Mutational analysis of a minibinder against a Dyella peptidase A2 domain protein

The target is a peptidase A2 domain-containing protein from Dyella, possibly one domain of a longer chain. Its site combines a helix, several strands and neighbouring loops, and presents both hydrophobic and charged side chains.

Target sequence: MDYTSAITELLSQHGFRRFTMSHTIAGHLRLVGHLDGRRADIVLDTGAASTVVDLSYCRSEGIAVRDTGKLGFGGVEGRTPHLYALDDVRLTLDGLPIRSDGICVIDLIHINQKLMSRGADPIHAILGADVLRHHQAVIDYATQALFLKEEPA

Starting binder, a helical chain of 66 residues: DDEDESIEERLKTILAFLAFAFGDYPEVFEQIENMSEEDKEELLDAAEADDPFFLLRFMLRLLRRQ

Folding the sequences together gives this model.
């Protein structure tokens, strides 16, 4: 048994699911998931403190977003932009519901323009450290696999 | 001149971009402007590197502190 099969078997015995990722042309690890049943291209980013969904994607797919009422640090004369979030929408990977600290909705047009200028496809979401921590994630670069514990902490 | 931008000029460009891309966050921008010159240079070098996700990660980190 090669070590790939041994890792998969061990983690499966401990309640982990395995998800295959691919590398984009830009070198990012990519997953396919679903948001309210709609296909979403997701990039794994261990450096992102929160999980993010693209505002333009939500609007184009008719996914309702919630104004949190939480004020940011911007605006003229104390007026600040509001943060948006997904309230009644679930992000899933192969039917596994993902636990986050709250999904931020931010327009990713800047990032997607840079990705497209490098020949990569645009992305709809970023899977951040909050989800990875909740699901005790293991990243296996040898097989481009993400392991997530089904019962989050 | 245009060939040798000062830290101040580079910072103005990055802050204008943050405001354009992610929204106007003056308290966050003030924190950035009050950083040491060494820390500003480190931030600018990272922001100017070829990593399209860096500025979003930075903003997410600062927003969570609220």
């Amino acid at each position: 048994m090669d070590y790939t099969s041994a890792i998969t078997e061990l983690l499966s015995q401990h309640g982990f699911r395995r998800f295959t990722m691919s590398h984009t042309i830009a070198g990012h690890l990519r997953l396919v998931g679903h948001l309210d049943g709609r296909r979403a291209d997701i990039v794994l980013d261990t450096g992102a403190a929160s999980t993010v969904v693209d505002l333009s994607y939500c609007r184009s797919e008719g996914i309702a977003v919630r104004d949190t009422g939480k004020l940011g640090f911007g605006g003229v004369e104390g007026r600040t932009p509001h943060l948006y979030a997904l309230d009644d929408v679930r992000l899933t990977l192969d039917g596994l519901p993902i636990r986050s600290d709250g999904i931020c909705v931010i327009d990713l047009i800047h990032i997607n323009q840079k990705l497209m200028s490098r020949g990569a496809d645009p992305i709809h979401a970023i899977l951040g450290a909050d989800v990875l921590r909740h699901h005790q994630a293991v990243i296996d670069y040898a097989t481009q696999a993400l392991f997530l514990k089904e019962e989050p902490a | 001149d245009d060939e040798d931008e000062s830290i101040e000029e580079r910072l103005k460009t990055i802050l204008a971009f943050l405001a354009f891309a992610f929204g106007d966050y003056p308290e966050v921008f003030e924190q950035i402007e009050n950083m040491s010159e060494e820390d500003k240079e480190e931030l600018l070098d990272a922001a100017e590197a070829d990593d399209p996700f860096f500025l979003l990660r930075f903003m997410l980190r600062l927003l969570r502190r609220q």

Every structure and binding effect described here is computed, not measured. Each variant is built on the best design so far, called the current lead, and compared with it. All mutations are in the binder, and target residues are labelled as such.

(1) In Y25W/E27D/R57N, loop residue Y25 grazes target P81 and L83, E27 in helix 2 rests on target F73, and R57 in helix 4 forms a salt bridge with target D45. Predicted binding stays about level, and the starting design remains the lead. The pose shifts, and W25 and D27 make no stable contact. N57 hydrogen-bonds to target D45, which may partly replace the salt bridge.

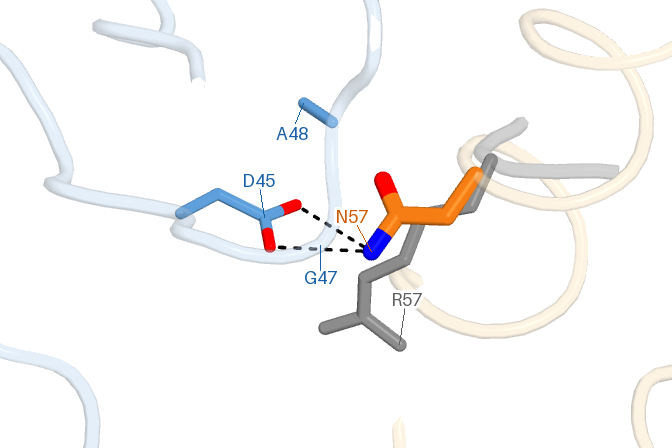
R57N beside target D45, G47 and A48, with the old side chain gray, the new one orange and target residues blue. Dashes in these pictures mark polar contacts in a single prediction; some don't hold up in repeat predictions, and the text doesn't count them.

(2) A21E/D24M/Y25E alters A21 in helix 1, which packs against target H110, and loop residues D24 and Y25, both just brushing target P81. The variant is predicted to bind more strongly and becomes the current lead. In a shifted pose, E21 has no stable contact, M24 lies on target F73, and E25 meets target R79, T80 and P81. Methionine plausibly suits the aromatic ring better than aspartate, though its contribution is not isolated.

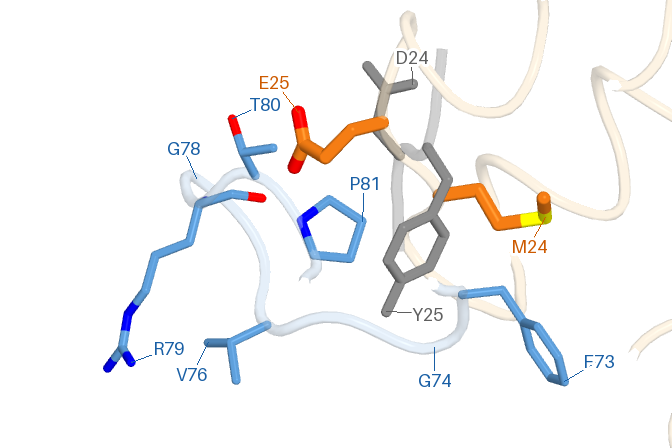
Y25E and D24M near target F73, R79, T80 and P81, with the old binder laid onto the new pose.

(3) F22H/R61F/R64Y replaces F22 of helix 1, on target H110, and two helix 4 arginines. R61 skims target A49, while R64 hydrogen-bonds to target S50 and pairs with target D101. Predicted affinity decreases, and the lead is kept. The variant cannot be placed reliably, so the cause is uncertain, but tyrosine cannot supply the charge that complements target D101.

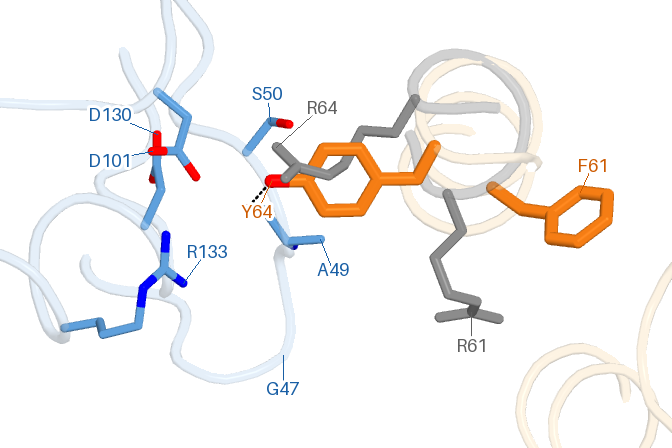
R64Y and R61F with target A49, S50, D101 and R133.

(4) F22Y/V28L changes F22, again on target H110, and V28 in helix 2, at the fringe of target G72 and P81. This binder outperforms the lead in predicted binding and replaces it. Y22 keeps target H110, adds target F73 and makes a backbone-to-backbone hydrogen bond with target G74, while L28 remains peripheral. The wider packing of Y22 is a likely contributor, although the mutations are not tested apart.

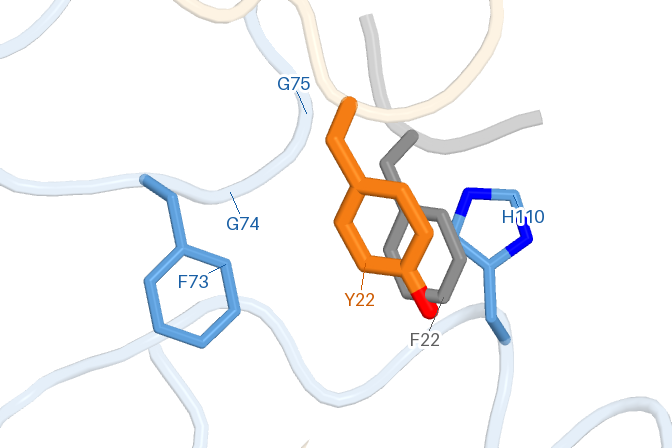
F22Y with target F73, G74, G75 and H110.

(5) In M24I/E25M/F53H, M24 touches target F73 and E25 touches target T80. F53, in helix 4, sits in a pocket formed by target H28, V43, I111, I123 and I126. Predicted binding falls sharply, and the variant is dropped. No dependable pose emerges. A polar imidazole probably suits this largely aliphatic pocket poorly, but the loop mutations may also contribute.

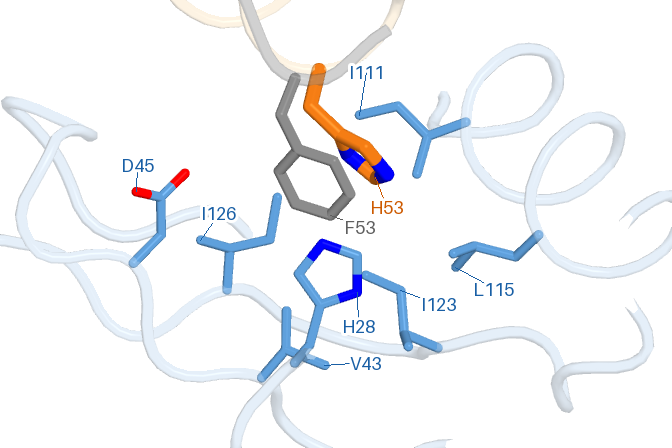
F53H among target H28, V43, I111, I123 and I126, with the variant laid onto the earlier design's pose.

(6) Y22K/L28F/D51L replaces Y22, on target F73 and H110, along with L28 and loop residue D51, which lightly touch target L71–F73 and R118, respectively. The variant is predicted to bind far less strongly and is not retained. Its placement is unresolved. Losing a ring and an acid while adding a lysine may be unfavorable near target K114 and R118.

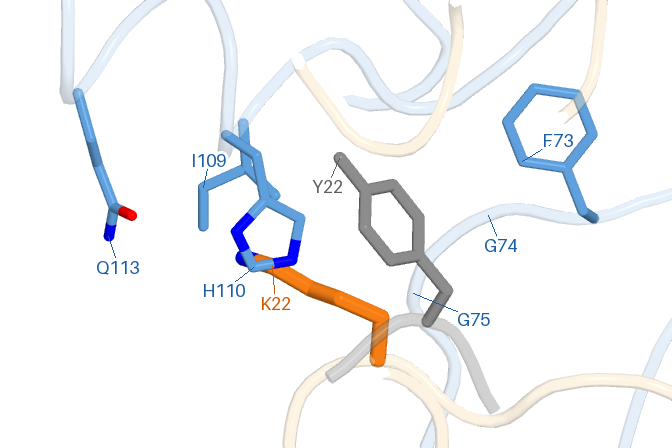
Y22K near target F73, G74 and H110, with the variant laid onto the earlier design's pose.

(7) F53L/L60T shortens two helix 4 residues: F53 in its pocket and L60 on target A48 and V52. Predicted affinity is lower, so the lead stands. L53 retains only target H28 and V43, and T60 hydrogen-bonds to the backbone of target A49. Binder E21 gains a salt bridge with target K114, while Y22 moves from target H110 toward I111 and K114. In this context, the new interactions apparently fail to offset the lost packing.

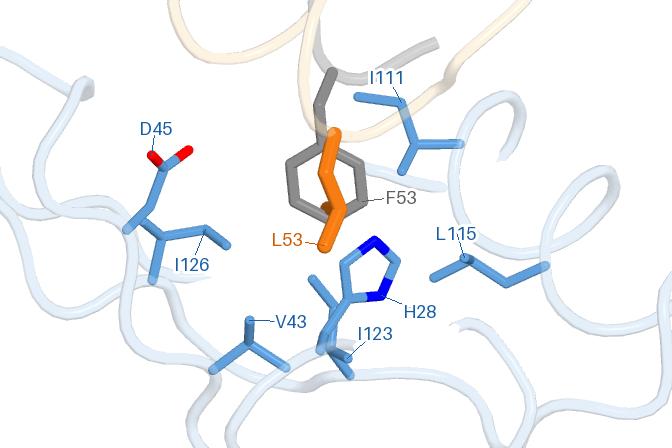
F53L with target H28, V43, I111, I123 and I126.

(8) E42R/L60T reverses the charge of E42 in helix 3, which has no stable target contact, and again replaces L60 on target A48 and V52. This binder falls far short of the lead in predicted binding and is discarded. No reliable pose is available to explain the loss. The larger drop than in variant 7 suggests a cost from E42R, although F53L is also absent here.

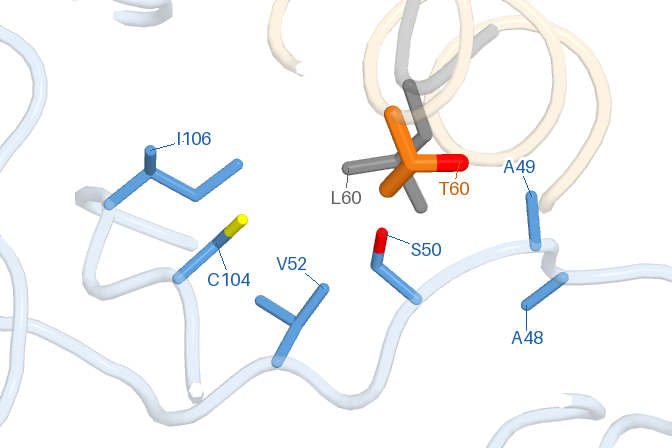
L60T with target A48, A49, S50 and V52.

(9) F53K/R61E/L63Y changes three helix 4 residues: F53 in the pocket, R61 at the edge of target A49, and L63 on target F73. Predicted binding drops steeply, leaving the lead unchanged. The binder finds no convincing position. Burying a charged lysine among hydrophobic side chains is a plausible cause, though not an isolated one.

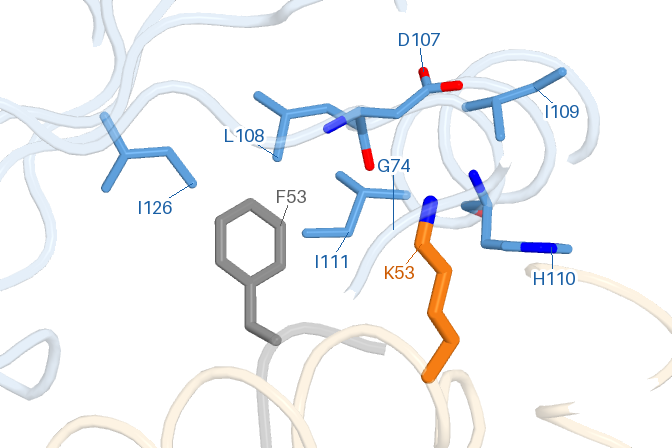
F53K near target L108, I111 and I126, with the variant laid onto the earlier design's pose.

(10) F53L/F54G/L60T combines the replacements of pocket residue F53 and of L60, on target A48 and V52, with removal of the F54 side chain, which has no stable target contact. The variant is predicted to bind more strongly and becomes the current lead. L53 packs against target H28 and L115, T60 bonds to the target A49 backbone, and binder E21 pairs with target K114. Only F54G separates this design from variant 7, so it accounts for the reversal. G54 makes no stable contact either, which suggests an indirect effect on how helix 4 settles.

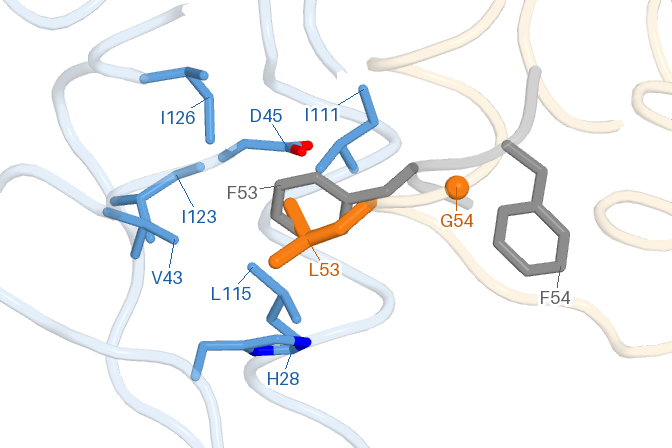
F53L and F54G with target H28, V43, I111 and L115.

(11) In Y22Q/L53Y, Y22 spans target F73, H110, I111 and K114, and L53 touches target H28 and L115. Predicted affinity is greatly reduced, and neither mutation is kept. The complex cannot be modelled with confidence. Glutamine gives up a broad aromatic surface, and tyrosine may bring an unsatisfied hydroxyl into the pocket.

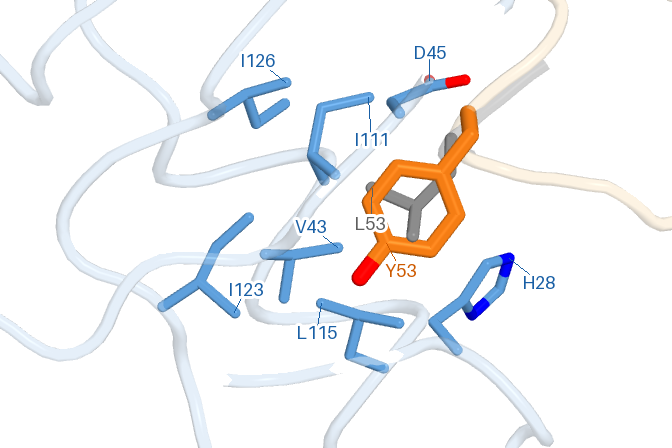
L53Y with target H28, V43, I111 and L115.

(12) L56N/R61K replaces L56, which packs against target L108 and I126 from helix 4, and R61, which skims target G47 and A49. This binder trails the lead by a wide margin in predicted binding and is set aside. N56 keeps only target I126, K61 stays marginal, and binder Y22 loses target I111 and K114. A polar amide on an aliphatic patch is the likelier liability, since R61K is conservative.

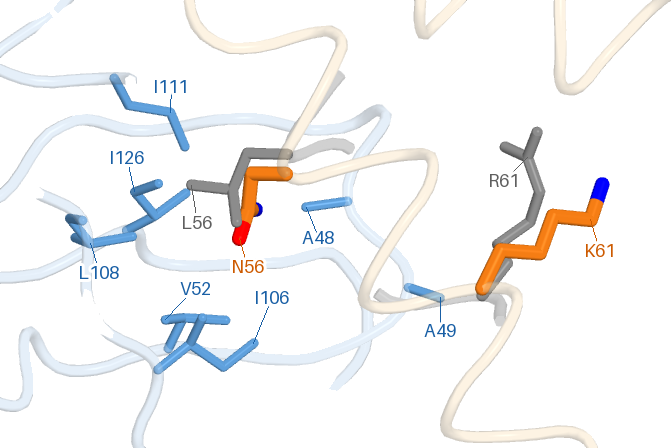
L56N and R61K with target A49, L108, I111 and I126.

(13) Y22L/M59Q alters Y22, on target F73, H110, I111 and K114, and M59 in helix 4, also on target F73. Predicted binding goes down markedly, and the lead holds. L22 contacts only target H110, and the salt bridge from binder E21 to target K114 disappears. Q59 still meets target F73 but is more polar, so both mutations may weaken the hydrophobic packing.

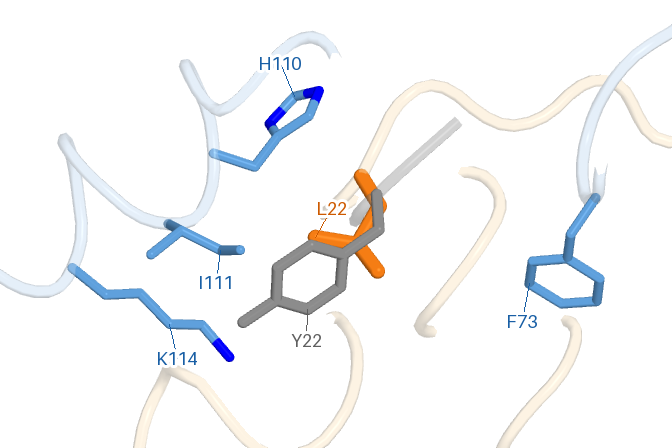
Y22L with target F73, H110, I111 and K114.

(14) Y22F/R57I removes the hydroxyl of Y22, whose ring lies against target F73 and H110, and replaces R57, the partner of target D45. The variant is predicted to bind far more weakly and is not carried forward. No trustworthy pose results. Earlier leads accommodate F22, so suspicion falls more on isoleucine, which offers target D45 neither a charge nor a hydrogen bond.

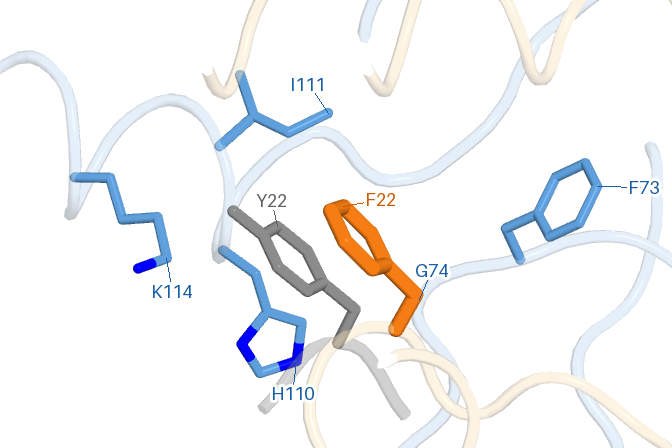
Y22F with target F73, G74, H110, I111 and K114.

(15) D4P/I14A changes D4 in the N-terminal loop and I14 in helix 1, neither in stable contact with the target. Predicted affinity increases, and this variant becomes the current lead. P4 and A14 also stay off the interface, so contacts do not explain the gain. An effect on the binder's own fold is possible.

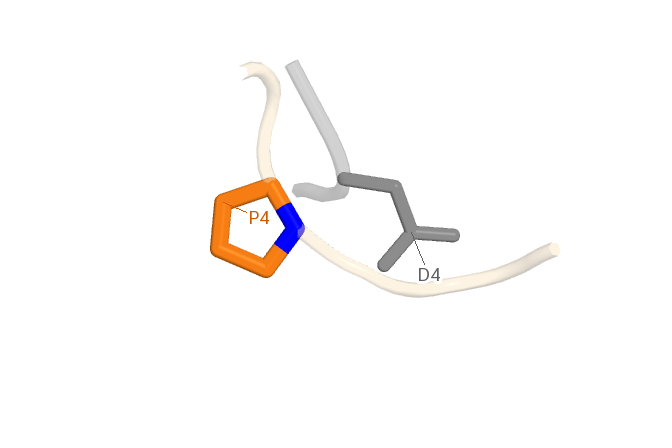
D4P, with no target residue close enough to be drawn.

(16) G23A/L28E/D50P replaces G23, a loop residue near target G74 and H110, L28 on target L71, and loop residue D50, which forms salt bridges with target K114 and R118. This binder performs far below the lead in predicted binding and is dropped. The pose shifts, A23 has no stable contact, E28 meets target T80, and binder Y22 leaves target H110, I111 and K114. P50 keeps a backbone hydrogen bond to target R118 but neither salt bridge, a likely part of the loss.

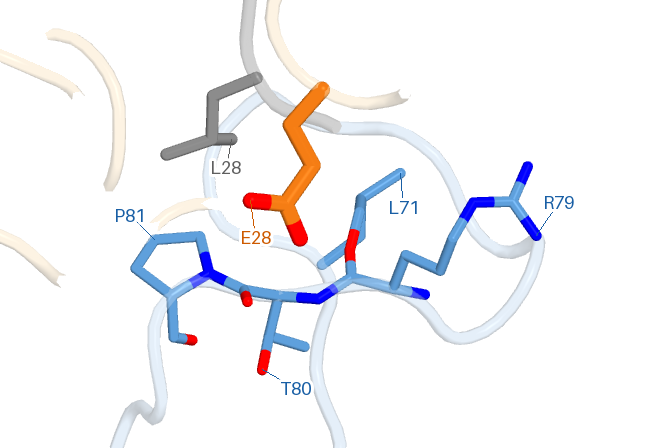
L28E with target L71, R79, T80 and P81, with the old binder laid onto the new pose.

(17) In M24V/R57A, M24 rests on target F73 and R57 pairs with target D45. Predicted binding declines, and the lead is retained. V24 still reaches target F73, whereas A57 touches only target G47 and A48. Together with variants 1 and 14, this suggests that target D45 needs a polar partner, though not necessarily a charged one.

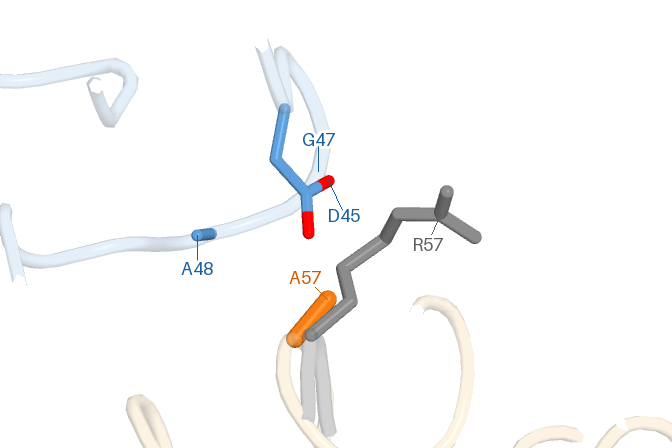
R57A with target D45, G47 and A48.

(18) E42R/L63A reverses the charge of E42, which lacks stable target contacts, and truncates L63, now on target G72 and I106. The variant is predicted to bind much less strongly and is not kept. R42 stays off the interface and A63 meets target L83. Binder L53 loses target L115, L56 loses target I111, and T60 loses its backbone bond to target A49. The truncation may unseat helix 4, although E42R also accompanies the large loss in variant 8.

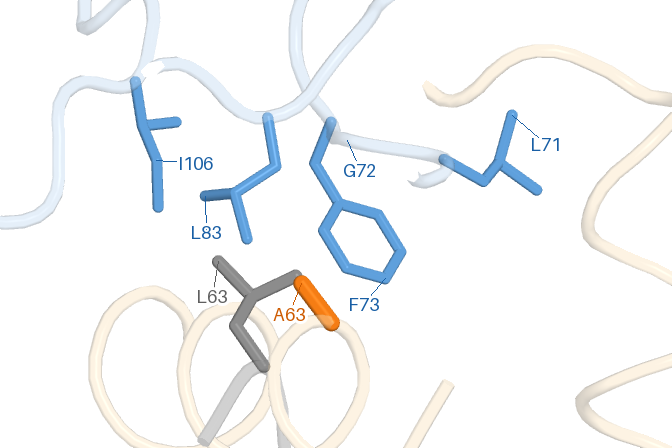
L63A with target G72, F73, L83 and I106.

(19) T60V/R61K/L63A replaces T60, bonded to the target A49 backbone, R61, barely reaching that same residue, and L63, on target G72 and I106. Predicted affinity decreases, and the lead stays in place. V60 touches only target S50, K61 has no stable contact, and A63 moves to target F73 and L83. Valine resembles threonine in shape but lacks its hydroxyl, so the missing hydrogen bond and reduced packing at position 63 may both count.

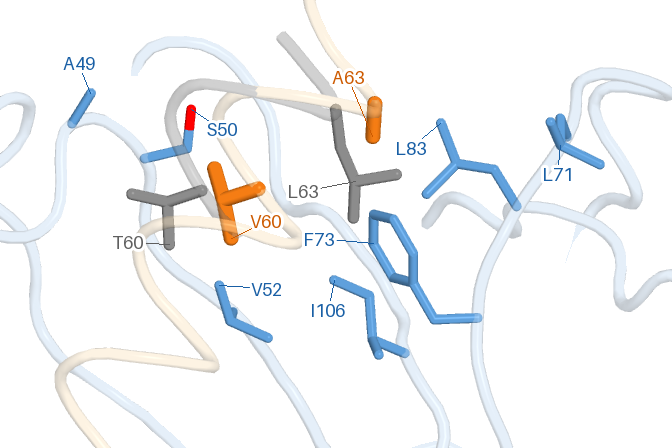
T60V and L63A with target A49, S50, F73, L83 and I106.

The best design overall is variant 15, which carries D4P/I14A/A21E/F22Y/D24M/Y25E/V28L/F53L/F54G/L60T. It is predicted to bind far better than the starting design, with a confidently modelled interface.

Final binder sequence: DDEPESIEERLKTALAFLAFEYGMEPELFEQIENMSEEDKEELLDAAEADDPLGLLRFMTRLLRRQ

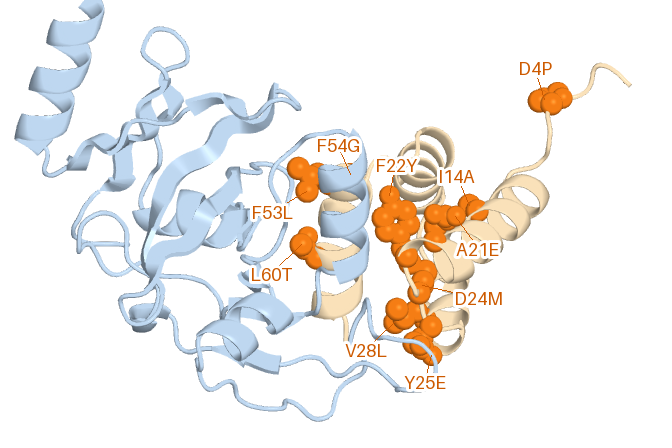
The final complex, with the target pale blue, the binder pale orange and side chains that differ from the start as orange spheres.

Because mutations are made in groups, most preferences at single positions are inferences. The predictions favor a hydrophobic face on helix 4, with L53 against target H28 and L115, L56 against target L108, I111 and I126, and L63 against target G72 and I106. They also favor an aromatic residue at binder position 22, with tyrosine covering target H110, I111 and K114, and nonpolar residues such as M24, L55 and M59 around target F73.

Around this core, the favored design matches the target's polar groups. Binder E21 and D50 pair with target K114, D50 also with target R118, R57 with target D45, and R64 with target D101. T60 hydrogen-bonds to the target A49 backbone, although the L53 and T60 combination is favored only alongside G54.

The predictions disfavor variants that place polar or charged side chains at 53 or 56, remove the ring at 22, truncate 63, lose the acid at 50, leave target D45 without a polar partner, or put arginine at 42. Positions without target contacts also deserve attention, as F54G and D4P/I14A both improve predicted binding.